# Shaping an antibody interface against a Streptomyces carrier domain

The target is a carrier domain-containing protein from Streptomyces.

Target sequence, possibly one domain of the protein: MTREAVLAELEIRVRTVLGTRVGPELARDLPADARFDEIGIDSLDVVLVLAELEQRDAANTLTGKDLREAADCIDSLVRHLAERHG

Starting antibody Fv, with heavy (HC) and light (LC) chains each numbered sequentially: VH: QVQLVQSGAEVKKPGSSVKVSCKASGGSFSRYAISWVRQAPGQGLEWMGGIISIVDFTNYAQKFQGRVTITADESTSTAYMELSSLRSEDTAVYYCARTDEYKPGGVSRSHHAFGIWGQGTTVTVSS VL: QSALTQPASVSASPGQSITISCTGTSSDVGLLNRISWYQQHPGKAPKLLIFDVSKRPSGVSHRFSGSKSGNTASLTISGLQAEDEADYYCSSYDVLTPAVFGTGTKVTVL

This is the structural model for those sequences.
């Protein structure tokens, strides 16, 4: 599977899980580079989306820097997940 | 409804450590942010740090970095704050606080604010 | 480091309205995006009044309202009552960055 196909599949997954927290229409239509904090999406909801996508328990740590970088927009979540599964 | 119940008052000597507990009755708190906030006598509220235990994320106020450790035990739904190298100016009431949820249009969403507070734990540091 | 400045005290008579300001001390972008307000009676834990600038949690009186403009957030208490006499704090918090509390305002009901 190509890198482009992997990123596209990850974006679909990110938008699906994000939709469970913010509604499916917003999650579908939000530009991938739109910043969550500018559109009022709560950082804790983004963290919970990330936790679900990575299927992490408390033992799988992310640093504060990693979380802030990953939780910026849809593209940053996708890049973070692609690096983890790489 | 979830309540945060904190451990009892403590009297400590300078140079020692204190560990305060915060138990969530009626449920888990792993999917919420738990913060520790202190208040010296006659003073304002001061954020010390917080934890999101489901992702094992902690952050601390720079003032307390190196002296404070925040942990959680998910099996007992209890968060802990340990402050070391105590001095008299650490005399304060120490609160734990948790983020909460609300339902705009029936969908549960998180909000960042401190929606639920513990009763506070008085820590007195004196010689 | 970011800071939030409030007036030290505000007083008014029962039935009047008051407004408490909360002003950022830096040009930090986003400091006021997640402003919340807390009421604290003597010897009690703080209680959340307003989150996300202007939203009230369930059970909080409609007499409390919040707004922001520029680098200042505001809490308005309308129809002031004796039980509103307390300390009030604003706060900026986004869970992934350190929280900032305002300097606090003592409200006195005359």
């Amino acid at each position: 599977m190509t890198r482009e196909a992997v990123l596209a599949e990850l974006e679909i997954r990110v938008r699906t899980v994000l939709g469970t927290r913010v509604g499916p229409e917003l999650a579908r239509d939000l530009p991938a580079d739109a910043r969550f904090d500018e559109i009022g999406i709560d950082s804790l909801d983004v963290v919970l989306v990330l936790a679900e996508l990575e299927q992490r328990d408390a033992a799988n740590t992310l640093t504060g820097k990693d979380l802030r970088e990953a939780a910026d927009c849809i593209d940053s979540l996708v890049r973070h997940l692609a690096e983890r599964h790489g | 409804q979830v309540q945060l119940v904190q451990s009892g008052a403590e009297v400590k000597k300078p140079g020692s450590s204190v560990k305060v507990s915060c138990k969530a009755s009626g449920g888990s708190f792993s999917r919420y942010a738990i913060s520790w906030v202190r208040q010296a006598p006659g003073q304002g509220l001061e954020w010390m740090g917080g934890i999101i235990s489901i992702v094992d994320f902690t952050n601390y106020a720079q003032k307390f970095q190196g002296r404070v450790t925040i942990t959680a035990d998910e099996s007992t739904s209890t968060a802990y704050m340990e402050l070391s190298s105590l001095r008299s100016e650490d005399t304060a009431v120490y609160y734990c606080a948790r983020t909460d949820e609300y339902k705009p249009g029936g969908v549960s969403r998180s909000h960042h604010a401190f929606g639920i507070w513990g009763q506070g734990t008085t820590v007195t540091v004196s010689s | 480091q970011s800071a939030l400045t409030q007036p030290a005290s505000v007083s008014a008579s029962p039935g009047q309205s008051i407004t408490i300001s909360c002003t950022g001390t830096s040009s930090d972008v986003g400091l006021l995006n997640r402003i919340s307000w807390y009421q604290q009676h003597p010897g009690k834990a703080p209680k959340l009044l307003i989150f996300d600038v202007s939203k009230r949690p369930s059970g909080v009186s409609h007499r409390f309202s919040g707004s922001k403009s520029g680098n200042t957030a505001s809490l308005t208490i309308s129809g002031l009552q004796a039980e509103d006499e307390a300390d009030y704090y604003c706060s900026s918090y986004d869970v992934l960055t350190p929280a900032v509390f305002g300097t606090g305002t003592k409200v006195t009901v005359l």

Every structure and binding outcome here is predicted by computer rather than measured.

## The HC CDR2 loop

What does HC S53Y/F57Y do to affinity for the target? It leaves predicted affinity about unchanged, so the starting design remains the incumbent, the best so far. HC position 53 makes no steady contact either way, and tyrosine at 57 rests on target G64 and L67 as phenylalanine does. LC R34 loses a hydrogen bond to the backbone of target I41, at no evident net cost.

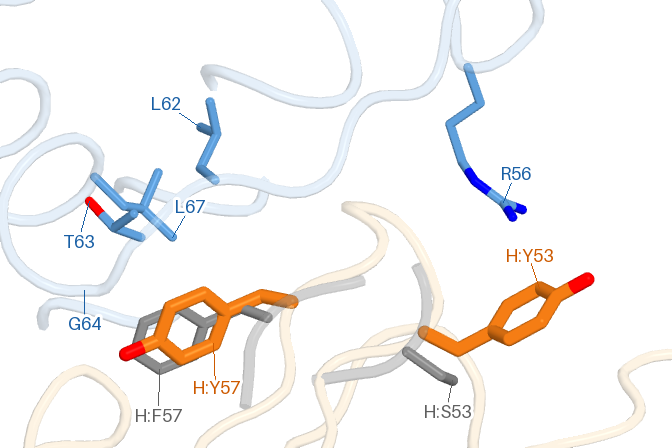
HC S53Y/F57Y is shown with target T63, G64 and L67, with old side chains in gray, new ones in orange and target residues in blue. Throughout, dashed lines are the polar contacts of just the one model drawn; a bond that most other predictions lack is treated as absent in the text.

Is HC D56G likely to strengthen binding? Yes, the prediction improves, and this becomes the incumbent. The aspartate lies against target T61, while glycine only grazes target N60. Elsewhere, HC I54 gains contact with target A51 and HC R109 forms a salt bridge with target D45. Glycine may let the loop settle more comfortably.

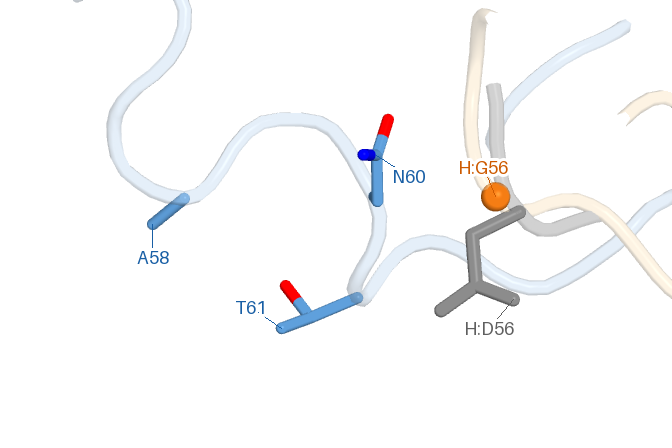
HC D56G is shown with target A58, N60 and T61.

Would HC F57V help or hurt the interaction? It is predicted to hurt. Valine still reaches target G64 and L67 but gives up T63, while HC I52 loses target L44 and HC V55 loses target A51. The ring seems to help seat its neighbors too.

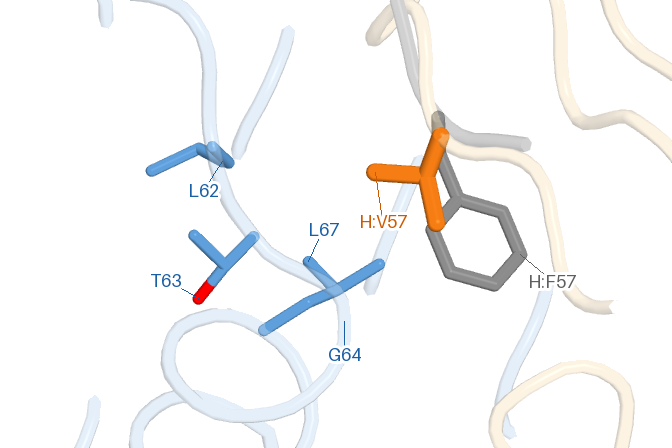
HC F57V is shown with target L62, T63, G64 and L67.

## Hydrophobic and charged contacts across both chains

Tell me what HC R109Y with LC V95L does to affinity. It lowers predicted affinity sharply. In the incumbent, HC R109 touches target V22 and pairs with target D45, while LC V95 meets target L44. The variant cannot be placed reliably on the target, so its contacts offer no way to divide the blame.

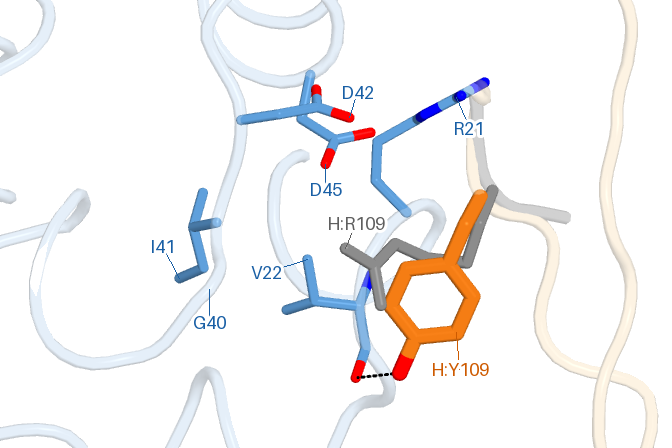
HC R109Y is shown with target R21, V22, D42 and D45.

Is LC R34G/T97I likely to strengthen binding? No, it is expected to weaken it greatly. LC R34 hydrogen bonds to the backbone of target I41 and forms a salt bridge with target D42, whereas LC T97 only brushes target R68. No dependable complex emerges after the changes. Losing a positive charge beside an acid is a plausible cause, though this trial does not isolate it.

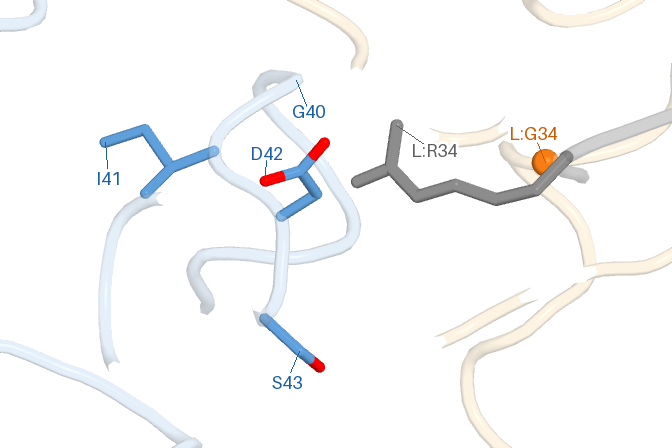
LC R34G is shown with target G40, I41, D42 and S43.

Would HC F57I help or hurt? It hurts predicted binding badly. Phenylalanine covers target T63, G64 and L67, while the isoleucine variant finds no convincing binding position. Taken with valine, this suggests that being hydrophobic is insufficient here and that a flat ring fits better than a branched chain.

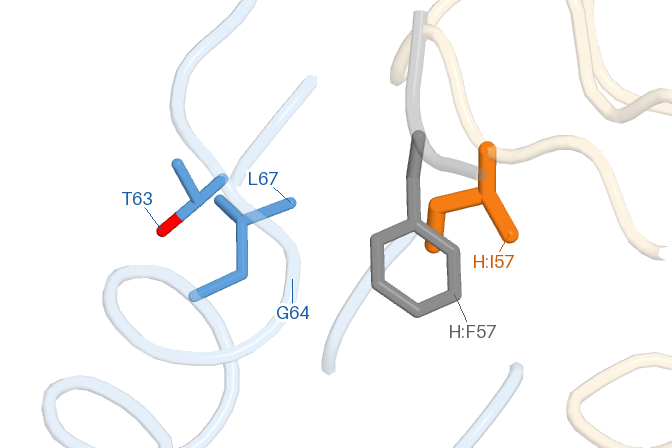
HC F57I is shown with target T63, G64 and L67.

What does HC F57L/R109Y do to affinity? It lowers it in the prediction. Leucine keeps only target L67, and tyrosine keeps target V22 but cannot make the salt bridge to target D45. HC V107 also loses target G23, and LC L96 loses target V47. Either change could be responsible.

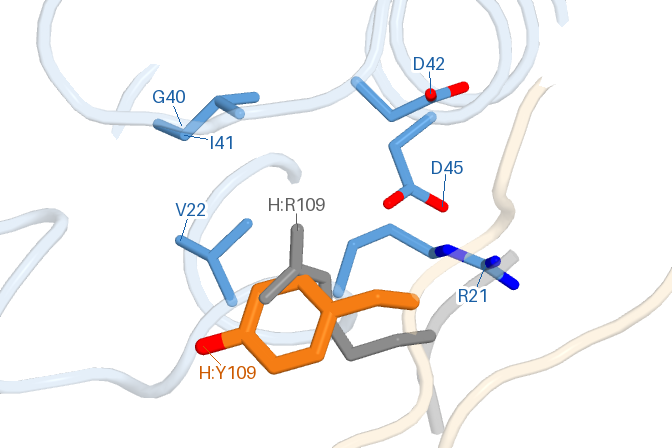
HC R109Y is shown with target V22, G40, I41 and D45.

## The CDR3 loops and their surroundings

Is HC E101T with LC D52G likely to strengthen binding? No, it is computed to be about neutral, and the incumbent stays. HC E101 gives up a salt bridge with target R21, while the LC change removes an acid near target D42. Neither replacement makes steady contact. The bonds from HC R109 to target D45 and from HC S110 to target R21 also disappear. Relieved repulsion may offset the lost attraction.

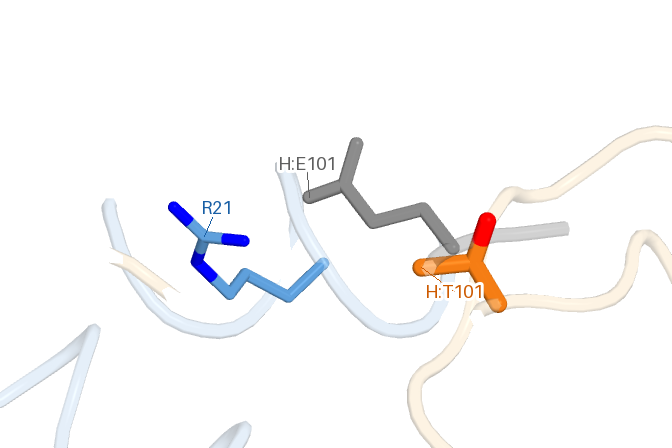
HC E101T is shown with target R21.

Would HC Y102W/V107D help or hurt? It hurts the modelled interaction. Where tyrosine only skims target D42, tryptophan lies against target R21 and D45 and hydrogen bonds to the latter. HC I52 and H111 gain contacts too. But aspartate abandons valine's hold on target R21, V22 and G23, and HC T99, E101 and R109 each lose an interaction. Putting a charge in place of that nonpolar contact may outweigh the gains.

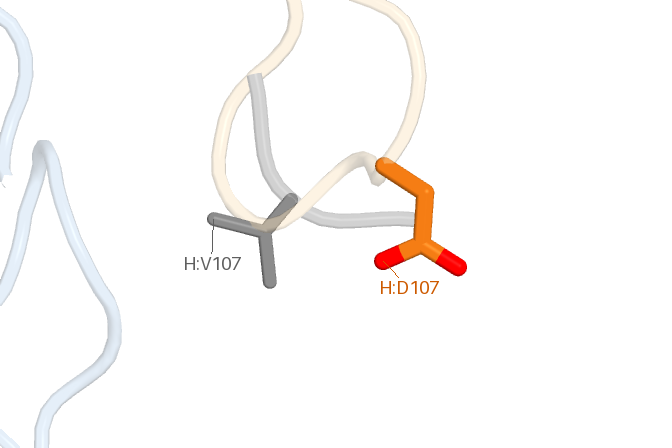
HC V107D is shown with the old binder laid onto the new pose and no target residue near enough to draw.

Tell me what LC D94T does to affinity. Predicted affinity falls steeply. The aspartate hydrogen bonds to target S43, and with threonine the complex has no trustworthy arrangement. This lone change marks a sensitive position, perhaps because a carboxylate accepts that bond especially well.

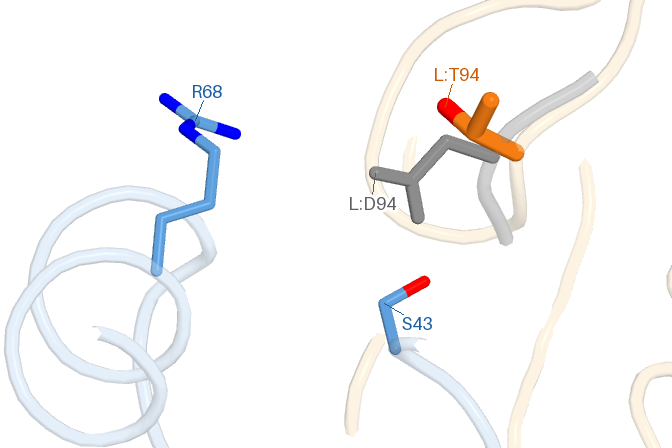
LC D94T is shown with target S43 and R68.

Is HC H111S/H112S likely to strengthen binding? Yes, it is predicted to, and both changes join the incumbent. HC position 111 only brushes target D42 either way. HC H112 leans on target D42 and S43 and bonds to the S43 backbone, whereas serine bonds to D42 through both backbone and side chain. A small hydroxyl appears to suit this acid, although the two changes are not tested separately. The gain comes despite HC V107 losing target G23 and HC R109 losing its salt bridge.

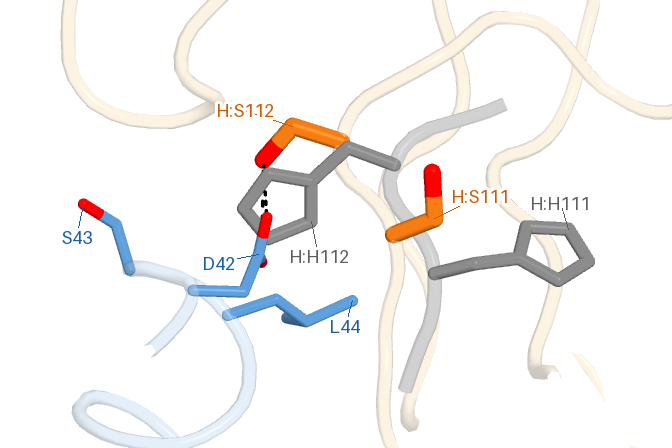
HC H111S/H112S is shown with target D42, S43 and L44.

Would HC A33M/S110T help or hurt? The prediction says hurt. Methionine, like alanine, scarcely reaches target L44. Threonine preserves serine's contact with target L44 and hydrogen bonds to target D45, but no longer touches target D42. LC D52 is also no longer close to that acid, which should be welcome, so the contacts explain the decline only weakly.

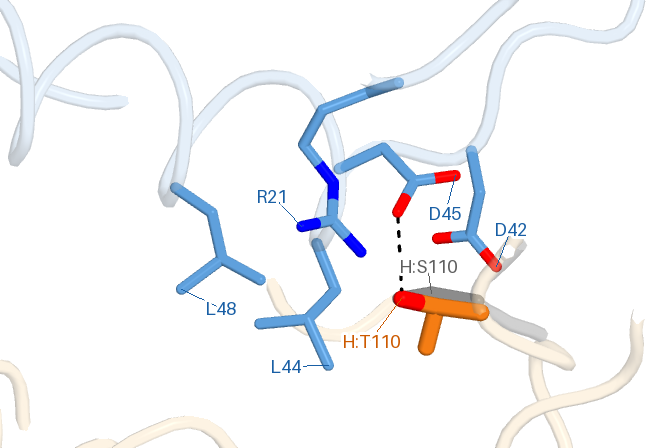
HC S110T is shown with target D42, L44 and D45.

What does HC F114L with LC G30A do to affinity? Computed affinity stays about the same, and neither change is kept. Neither position has a steady partner on the target before or after.

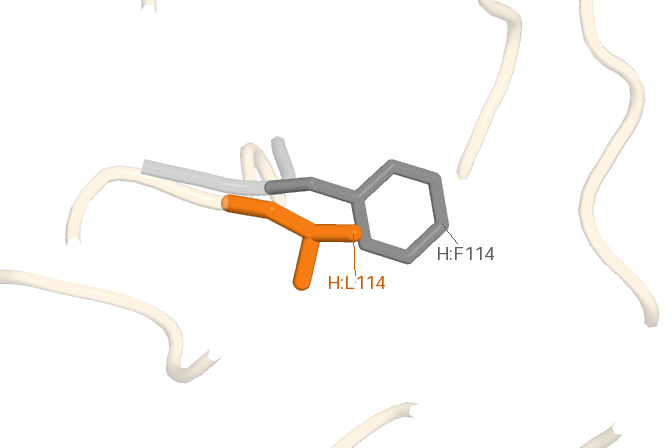
HC F114L is shown with no target residue near enough to draw.

Is HC T99W/S110R likely to strengthen binding? No, predicted binding is far weaker. HC T99 lightly touches target L44, and HC S110 nestles among target D42, L44 and D45. With both enlarged, the antibody's placement becomes uncertain. Arginine might seem a natural partner for these acids, but there may be too little room for one or both new side chains.

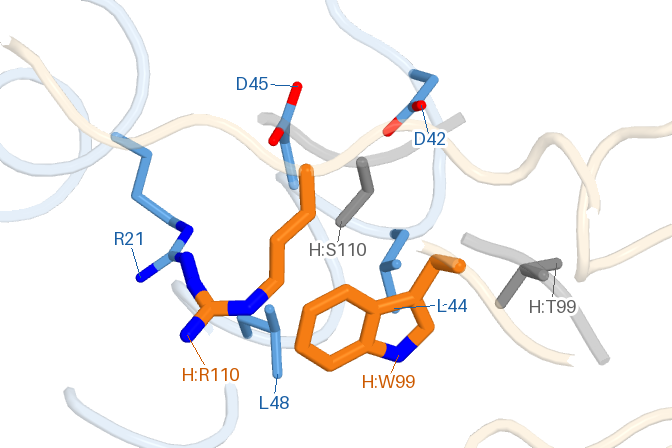
HC T99W/S110R is shown with target R21, D42, L44, D45 and L48.

Would HC S110Y with LC D94S help or hurt? It is expected to hurt a great deal. Tyrosine spreads over target R21, L44, D45 and L48 and keeps the backbone bond to D45, but loses serine's side-chain bond to it and the contact with target D42. LC S94 still bonds to target S43, and LC R34 and V95 gain polar interactions. The contacts do not readily explain so large a fall.

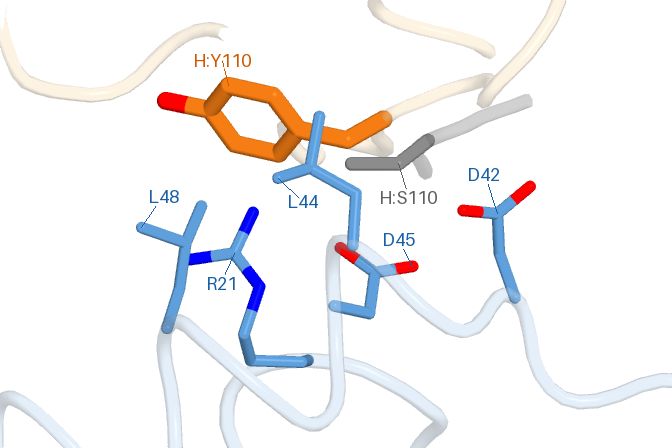
HC S110Y is shown with target R21, L44, D45 and L48.

## Around target R21 and V22

Tell me what HC R31N/D100T does to affinity. It raises predicted affinity, and the pair is carried into the incumbent. Asparagine keeps arginine's contact with target L48 without holding a positive charge near target R21. Less repulsion is a reasonable explanation, though HC D100T, with no steady contact before or after, could contribute indirectly.

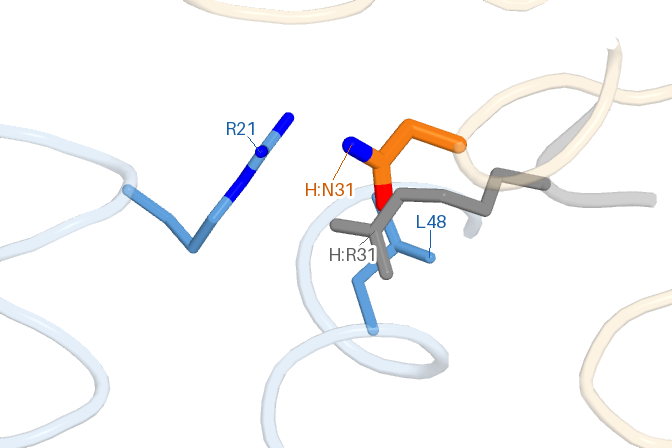
HC R31N is shown with target R21 and L48.

Is HC R109Y/S112T likely to strengthen binding? No, modelled binding is much weaker. Tyrosine stays against target V22 and bonds to its backbone, replacing arginine's bond to the backbone of target G40. Threonine keeps the backbone bond to target D42 but loses the side-chain one, and LC L96 loses its backbone bond to target R68. Either change may disturb this polar network.

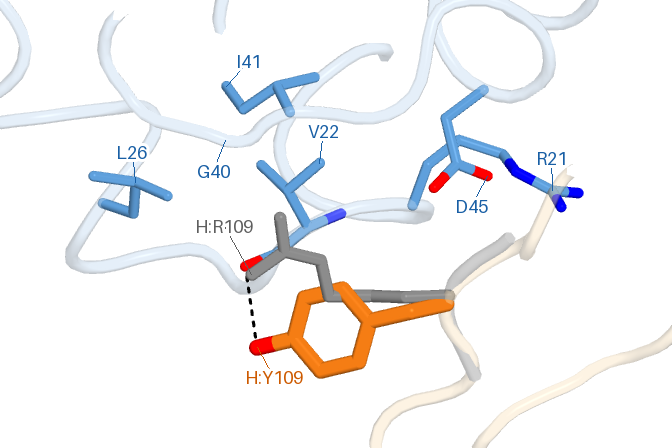
HC R109Y is shown with target R21, V22, L26 and G40.

## The whole interface

The best design carries HC R31N/D56G/D100T/H111S/H112S with an unchanged LC. It is predicted to bind far better than the start, through a confidently modelled interface.

Final sequence: VH: QVQLVQSGAEVKKPGSSVKVSCKASGGSFSNYAISWVRQAPGQGLEWMGGIISIVGFTNYAQKFQGRVTITADESTSTAYMELSSLRSEDTAVYYCARTTEYKPGGVSRSSSAFGIWGQGTTVTVSS VL: QSALTQPASVSASPGQSITISCTGTSSDVGLLNRISWYQQHPGKAPKLLIFDVSKRPSGVSHRFSGSKSGNTASLTISGLQAEDEADYYCSSYDVLTPAVFGTGTKVTVL

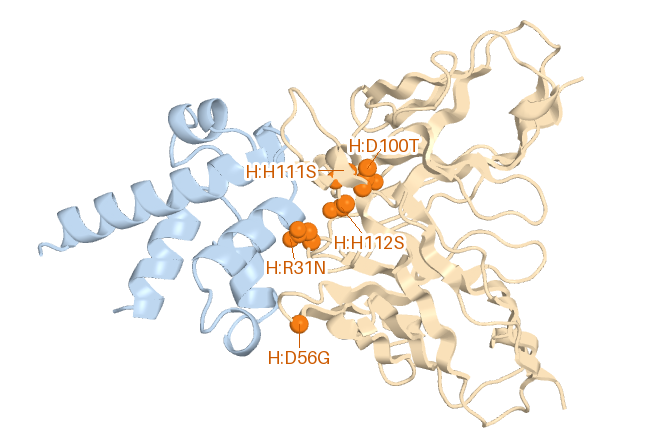
The final complex is shown with the target in pale blue, the binder in pale orange and the side chains that differ from the start as orange spheres.

So what does this target want from a binder? The predictions favor an aromatic ring at HC 57 against target G64 and L67, with glycine beside it at HC 56. Nonpolar HC I52 and V55 and LC V95 and L96 together cover target L44, V47, A51 and L67, while HC V107 and R109 meet target V22.

Around target D42, S43 and D45, they favor compact hydrogen-bonding partners: serines at HC 110 and 112, and aspartate at LC 94. Near target R21, a neutral residue at HC 31 appears preferable to arginine.

The clearest things to avoid are branched aliphatic side chains at HC 57 and threonine at LC 94. On evidence from combined changes only, the predictions also disfavor enlarging HC S110, putting an acid at HC 107, and replacing the arginines at HC 109 and LC 34 with tyrosine and glycine, respectively.